The starting design is a 63-residue minibinder that lies with two helices against its target, the bacterial Trk system potassium uptake protein TrkA.

Target sequence: MSRYVVIGLGKFGSWVAKTLEALGHEVIAIDSDALLVDRHAEFVSRAVEGDGTDPVVLRGAGAAEADAAVVSMGENLAASILATVALRDLGIHSLYVKAAGDAEGRALNALGVTEVIVPEKEAGVRLAHRLGAQEVLDYQPLGSDSSIQEIAVPQAWVGQTLRELAPRVHHGVQVIGVRCALTESVQVPPDPDAPLKDSDSLVVAGADAALAKLAGH

Starting design: SEEEEFEILFEAFKKGFRRYERNGKTPEDYRMFRRAARVFSAFVFGEDLGPFADFDPSDYDDD

The binder covers a largely nonpolar, helical patch formed by target L77, A78, I81, L82, V85, A107 and L111. Its first helix contributes F10, F13 and F17, and its second Y30, F33, A37 and F40. Around this patch, binder E7, E21 and K25 form salt bridges with target R106, R88 and D89, respectively.

Nothing here is measured in a lab: every structure and outcome comes from computational prediction. Each mutant is made from, and compared with, the best design so far, called the incumbent.

## Mutant 1

Binder F10 rests against target R106 and A107, and binder F17 against target V85 and L111. What does F10->K/F17->I do?

The mutant scores far below the starting design and has no reliable pose. Lysine brings a positive charge near target R106, while isoleucine has less reach than phenylalanine, so either edit could be responsible.

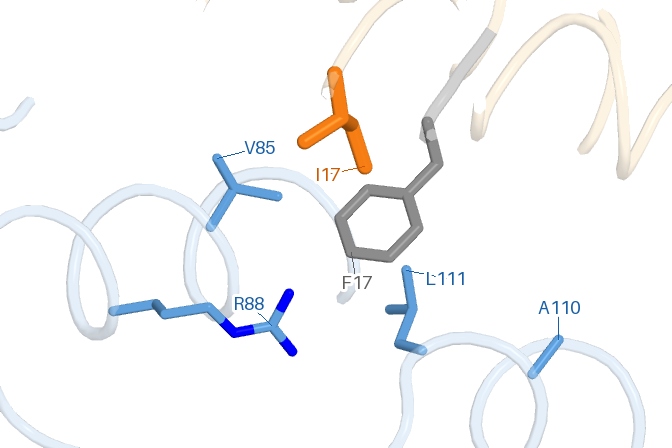
F17->I beside target V85, R88, A110 and L111, with the old side chain gray, the new one orange and target residues blue. Dashes in these pictures mark polar contacts in a single prediction; the text follows the consensus of the predictions, so the two can differ.

## Mutant 2

How does E21->H/Y30->W fare, given that E21 pairs with target R88, close to the like-charged D89, and Y30 touches target L82?

It is a much poorer predicted binder, and its placement is uncertain. Mostly neutral histidine would give up the salt bridge, and tryptophan may be too bulky for its site.

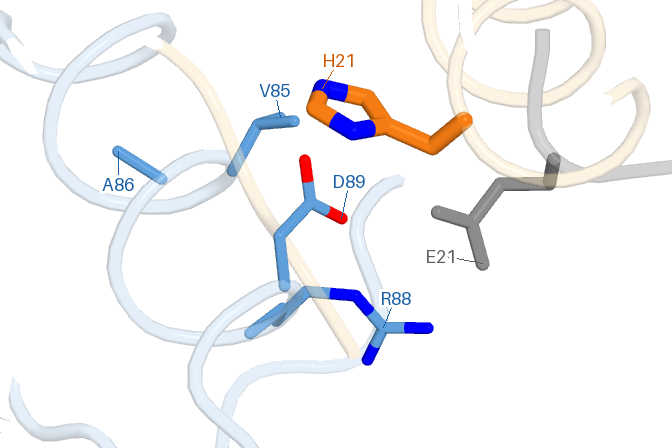
E21->H, overlaid on the earlier pose, with target V85, A86, R88 and D89.

## Mutant 3

From the binder's loop, K25 forms a salt bridge with target D89, while binder Y30 covers target L82. What follows from K25->V/Y30->D?

The pair is predicted to be severely damaging, and no dependable pose emerges. Valine cannot pair with an acid, and aspartate is a poor partner for leucine, so both edits may cost something.

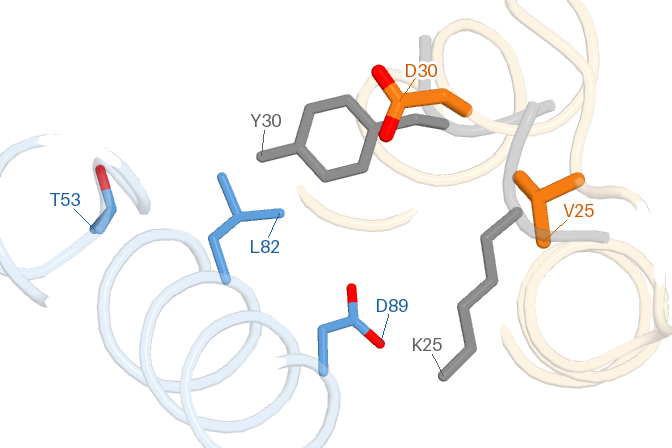
K25->V/Y30->D with target T53, L82 and D89.

## Mutant 4

Binder E21 and K25 complement the adjacent charges of target R88 and D89. What happens when E21->Q/K25->A makes both neutral?

The design falls far below the incumbent and cannot be placed with confidence. Since the nonpolar core is unedited, this suggests that one or both salt bridges help position the binder.

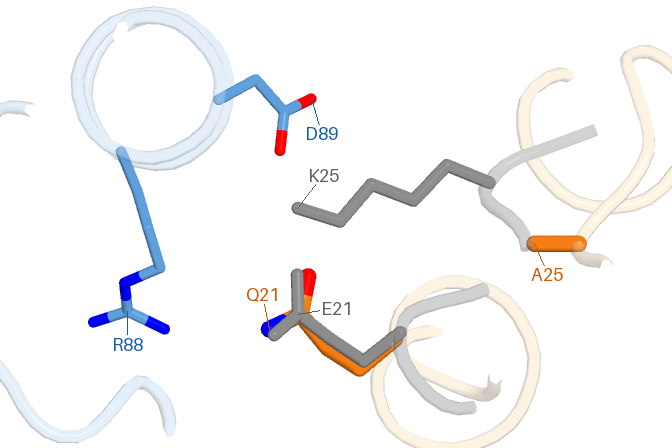
E21->Q/K25->A with target R88 and D89.

## Mutant 5

Binder F17 contacts target V85 and L111. In the second helix, S41 nestles against target L77 and A78, hydrogen bonding to the latter's backbone. Where does F17->S/S41->D rank?

It scores far below the incumbent, without a trustworthy pose. Serine at 17 removes much nonpolar surface, and aspartate at 41 may be hard to bury in so close a contact.

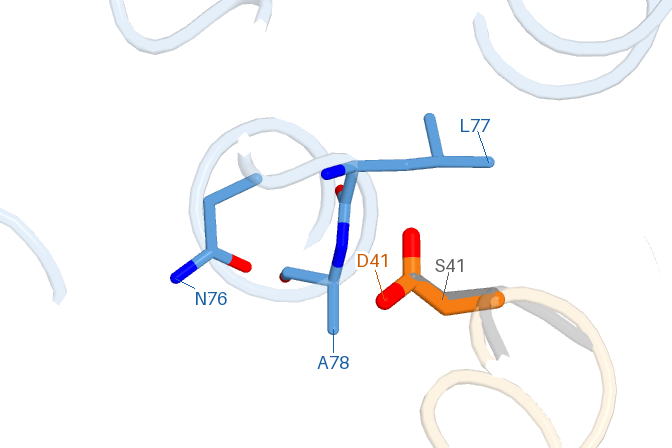
S41->D, superimposed on the earlier pose, with target N76, L77 and A78.

## Mutant 6

R34, in the binder's second helix, leans on target L82. How does R34->W compare?

This is a poorer predicted binder, with no reliable pose to explain why. Perhaps the rigid indole fits less easily than flexible arginine, which can touch leucine while keeping its charge in water.

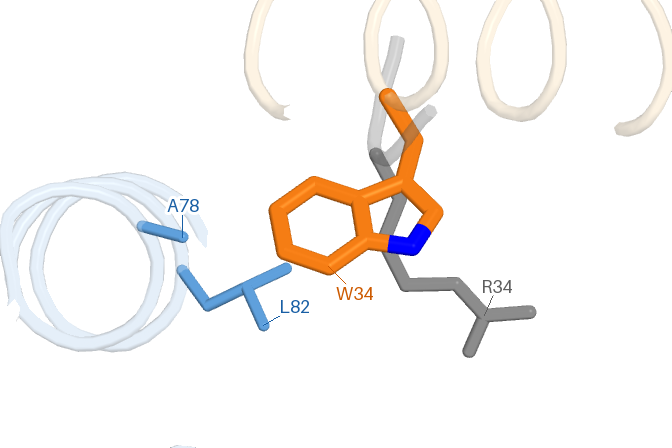
R34->W with target A78 and L82.

## Mutant 7

Binder F13 sits centrally among target I81, A107 and L111, and binder V44 meets target A103 and E104. What is the effect of F13->W/V44->A?

The edits are predicted to be highly damaging, leaving the binding mode unresolved. Tryptophan may overfill the central site, though the surface lost with alanine could also matter.

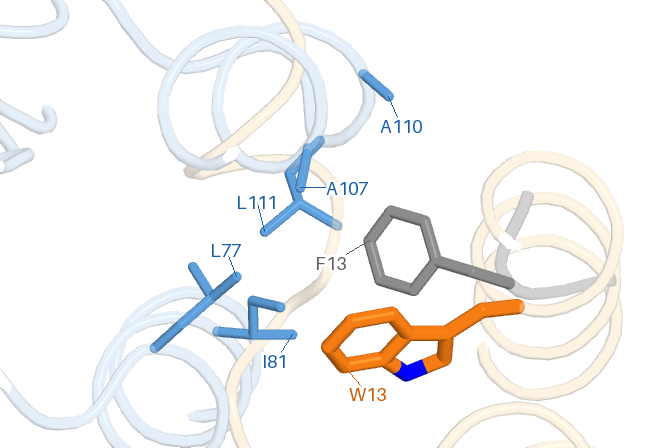
F13->W, placed on the earlier pose, with target L77, I81, A107, A110 and L111.

## Mutant 8

What does F10->L do on its own, where the first helix presents a ring to target R106 and A107?

It scores above the starting design and becomes the incumbent. L10 keeps both partners, although binder F33 loses contact with target L82. The contacts do not explain the gain, but a smaller nonpolar side chain may sit more comfortably against this target helix.

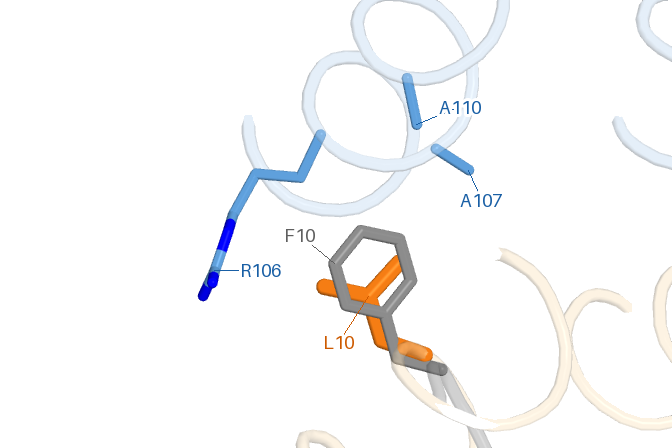
F10->L with target R106, A107 and A110.

## Mutant 9

Early in the binder's first helix, E7 forms a salt bridge with target R106. What comes of E7->R?

The mutant is a far poorer predicted binder and finds no convincing pose. This single edit would turn attraction into repulsion, so charge matching at target R106 probably matters.

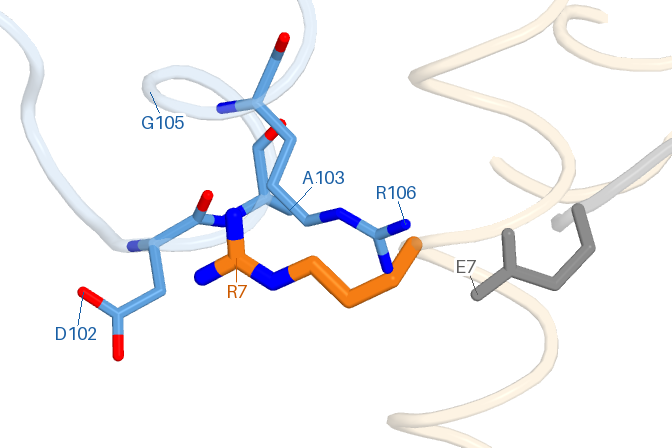
E7->R, overlaid on the earlier pose, with target D102, A103, G105 and R106.

## Mutant 10

Binder L10 lies against target R106 and A107, whereas R38 in the second helix only grazes target A78 and L82. How does L10->D/R38->F perform?

It scores far below the incumbent, and its contacts cannot be read reliably. Even with an arginine nearby, aspartate may be costly to bury against target A107. An effect of the new phenylalanine cannot be excluded.

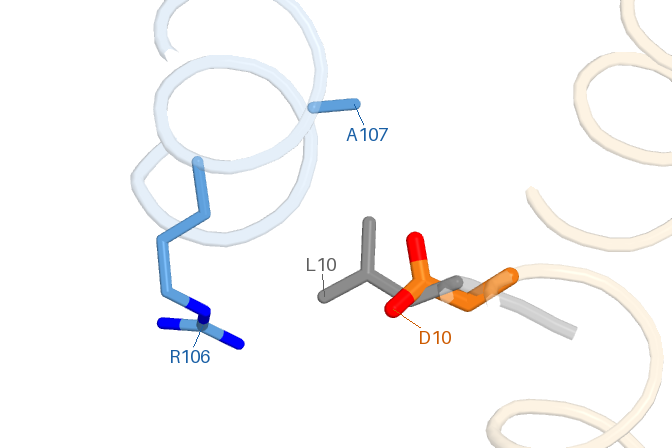
L10->D with target R106 and A107.

## Mutant 11

Binder F13 touches target I81, A107 and L111, and binder F33 touches target I81 and V85. What does F13->V/F33->Y do to the design?

The combination is predicted to be very damaging, with no well-defined pose. Valine could leave a cavity in the core, and tyrosine could push an unpaired hydroxyl among nonpolar side chains.

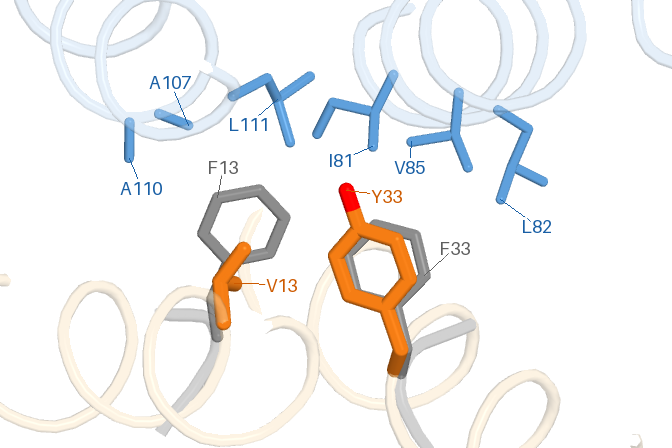
F13->V/F33->Y, set on the earlier pose, with target I81, L82, V85, A107, A110 and L111.

## Mutant 12

Near the binder's N terminus, F6 covers target A103 and R106. What is the result of F6->N?

The mutant scores below the incumbent. It adopts a different pose, in which N6 has no consistent contact with the target. The ring probably holds down this end of the helix in a way a small amide cannot.

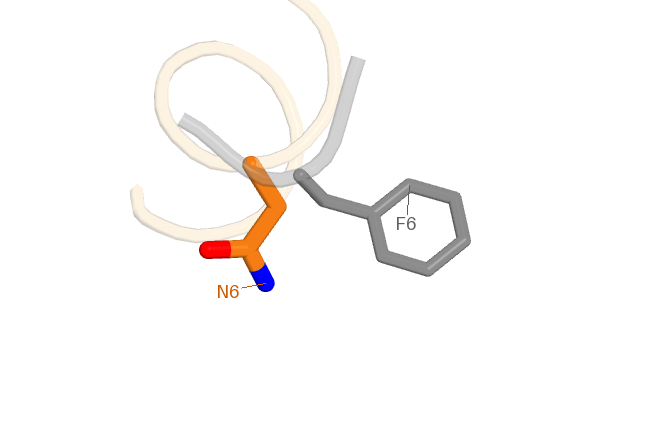
F6->N, with the old binder overlaid on the new pose and no target residue near enough to draw.

## Mutant 13

In the binder's second helix, F33 presses on target I81 and V85, and R38 brushes target A78 and L82. How does F33->L/R38->E turn out?

It is a better predicted binder, so both edits join L10 in the incumbent. L33 keeps only target V85, and E38 just skims target A78. The contacts offer no clear reason for the gain. Leucine may ease crowding, or glutamate may reduce repulsion within the binder's arginine-rich helix.

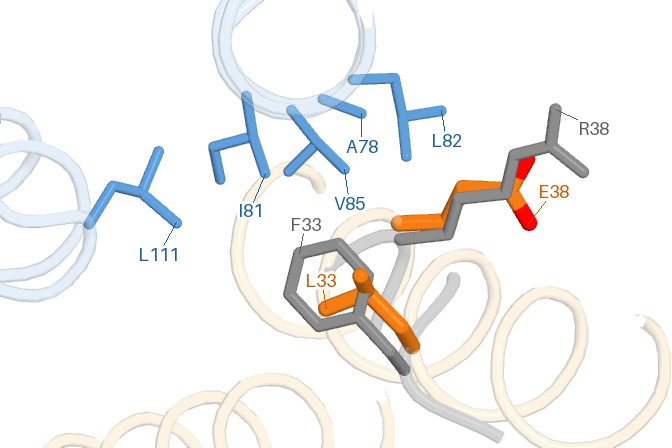
F33->L/R38->E with target A78, I81, L82, V85 and L111.

## Mutant 14

Binder F17 spans target V85 and L111, while binder S41 touches target L77 and bonds to the backbone of A78. What happens with F17->L/S41->T?

Although both edits preserve the side chain's general character, the mutant scores far below the incumbent and lacks a credible pose. Leucine may not span the same gap, or threonine's extra methyl may obstruct the hydrogen bond.

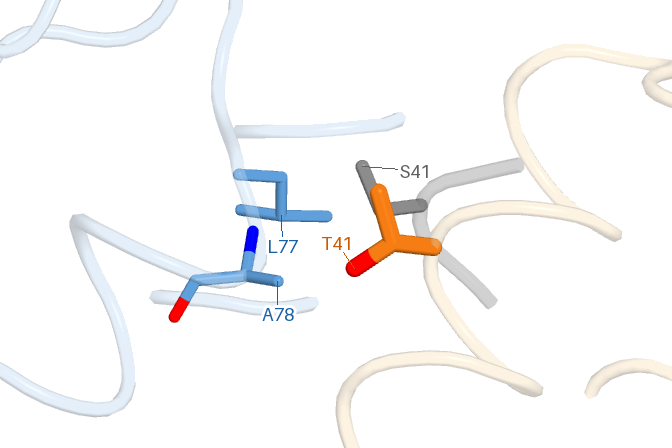
S41->T with target L77 and A78.

## Mutant 15

Binder L10 meets target R106 and A107. Further along that helix, Y20 lies against target V85 and D89, hydrogen bonding to the latter. How does L10->M/Y20->Q fare?

The pair is predicted to be strongly damaging. The binder docks differently, with Q20 against target N76 and M10 lacking a stable partner. Losing tyrosine's ring and hydroxyl may release an anchor, but methionine's share is not isolated.

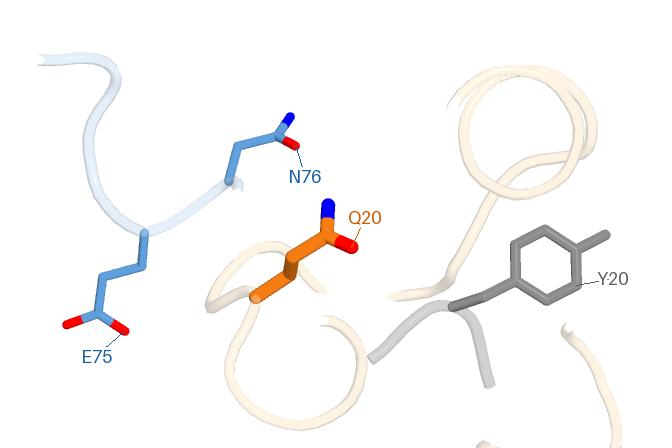
Y20->Q, with the old binder superimposed on the new pose, beside target E75 and N76.

## Mutant 16

Late in the binder's second helix, V44 contacts target A103 and E104. What does V44->L bring?

The edit is predicted to be tolerated, scoring about level with the incumbent, and V44 stays. L44 keeps both partners, but binder S41 and F45 lose contact with target L77, and S41 loses its hydrogen bond. Any benefit from the larger side chain may be offset by those losses.

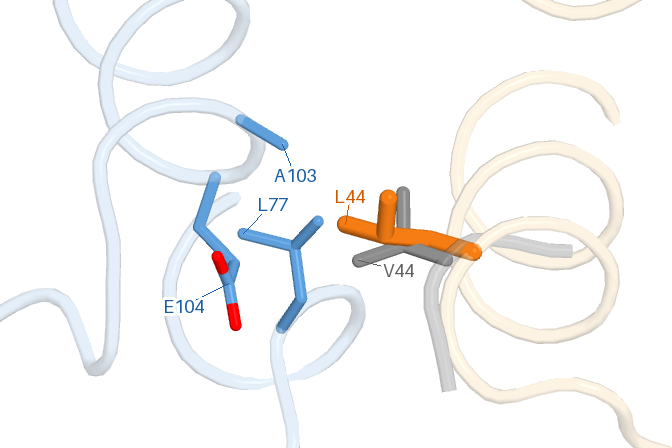
V44->L with target L77, A103 and E104.

## Mutant 17

In the incumbent, F40 rests on target L77 and A107, and F45 on target E75, L77 and E104. Where does F40->L/F45->N land?

The edits are predicted to be advantageous, and both are carried forward. L40 keeps target L77, and N45 hydrogen bonds to the backbone of E75 in a target loop. Binder K14 is no longer near the like-charged target R106, and binder V44 loses target A103. An amide may suit this acidic edge better than a ring, though neither edit can be credited alone.

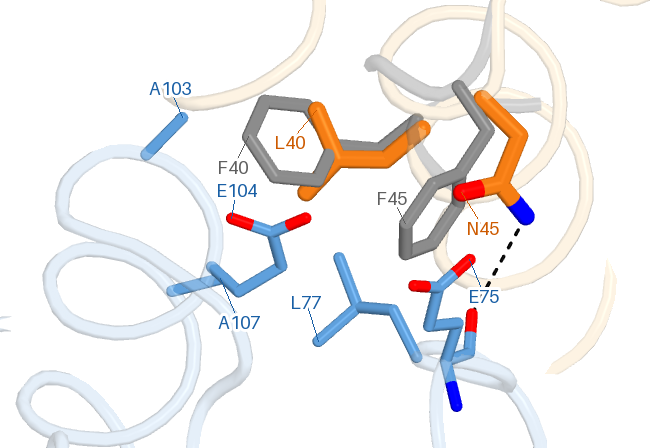
F40->L/F45->N with target E75, L77, A103, E104 and A107.

## Mutant 18

Binder F13 fits among target I81, A107 and L111, and binder Y20 touches target V85 and bonds to D89. What results from F13->M/Y20->K?

This is a much poorer predicted binder, and its pose shifts. M13 keeps target I81 and L111 but loses A107, while K20 makes no lasting contact. Binder F6 and L10 also part from target A103 and R106, respectively. Flexible chains may brace the first helix less well than the rings do.

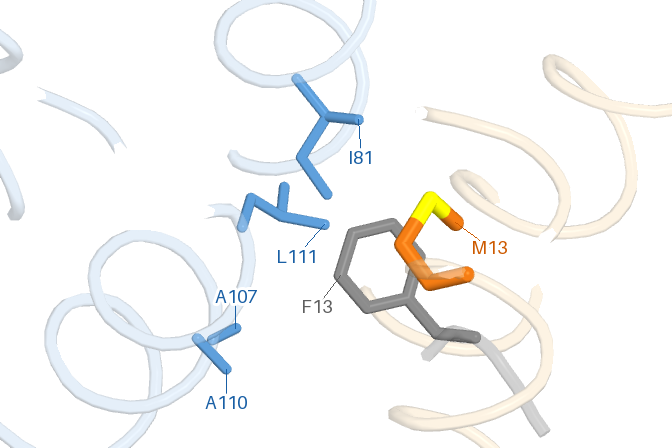
F13->M with target I81, A107, A110 and L111.

## The overall best design

Mutant 17 ranks highest, scoring far above the start with a confidently predicted interface. It carries F10->L/F33->L/R38->E/F40->L/F45->N.

Final sequence: SEEEEFEILLEAFKKGFRRYERNGKTPEDYRMLRRAAEVLSAFVNGEDLGPFADFDPSDYDDD

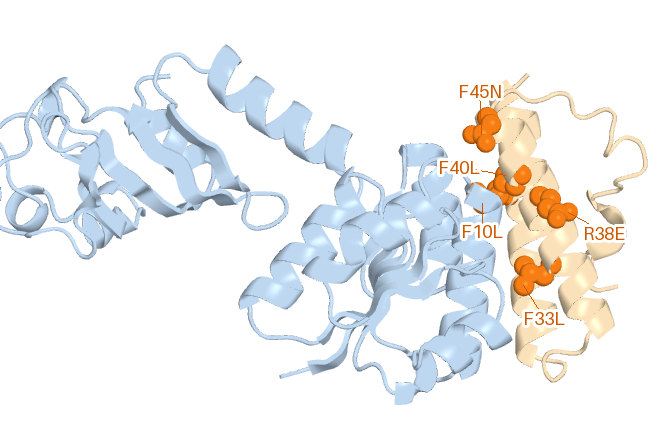
The final complex, with the target pale blue, the binder pale orange and side chains that differ from the start as orange spheres.

The predictions favor a nonpolar core over target I81, V85, A107 and L111, bordered by matching charges. On the binder's first helix, they favor keeping the aromatic F6, F13, F17 and Y20, with the smaller leucine at 10. Binder E7, E21 and K25 supply opposite charges for target R106, R88 and D89. Among these positions, only 6, 7 and 10 are tested singly, so the case for the others rests on paired edits.

On the second helix, the favored design has leucines at 33 and 40, glutamate at the peripheral position 38, and Y30 and R34 against target L82. The small polar S41 and N45 reach the target backbone, and position 44 accepts valine or leucine.

The predictions argue against a positive charge at binder position 7, a small polar residue at 6 and tryptophan at 34. Less directly, they also disfavor a charge at 10, neutralizing 21 and 25 together, enlarging S41, and replacing the rings at 13, 17, 20 or 30.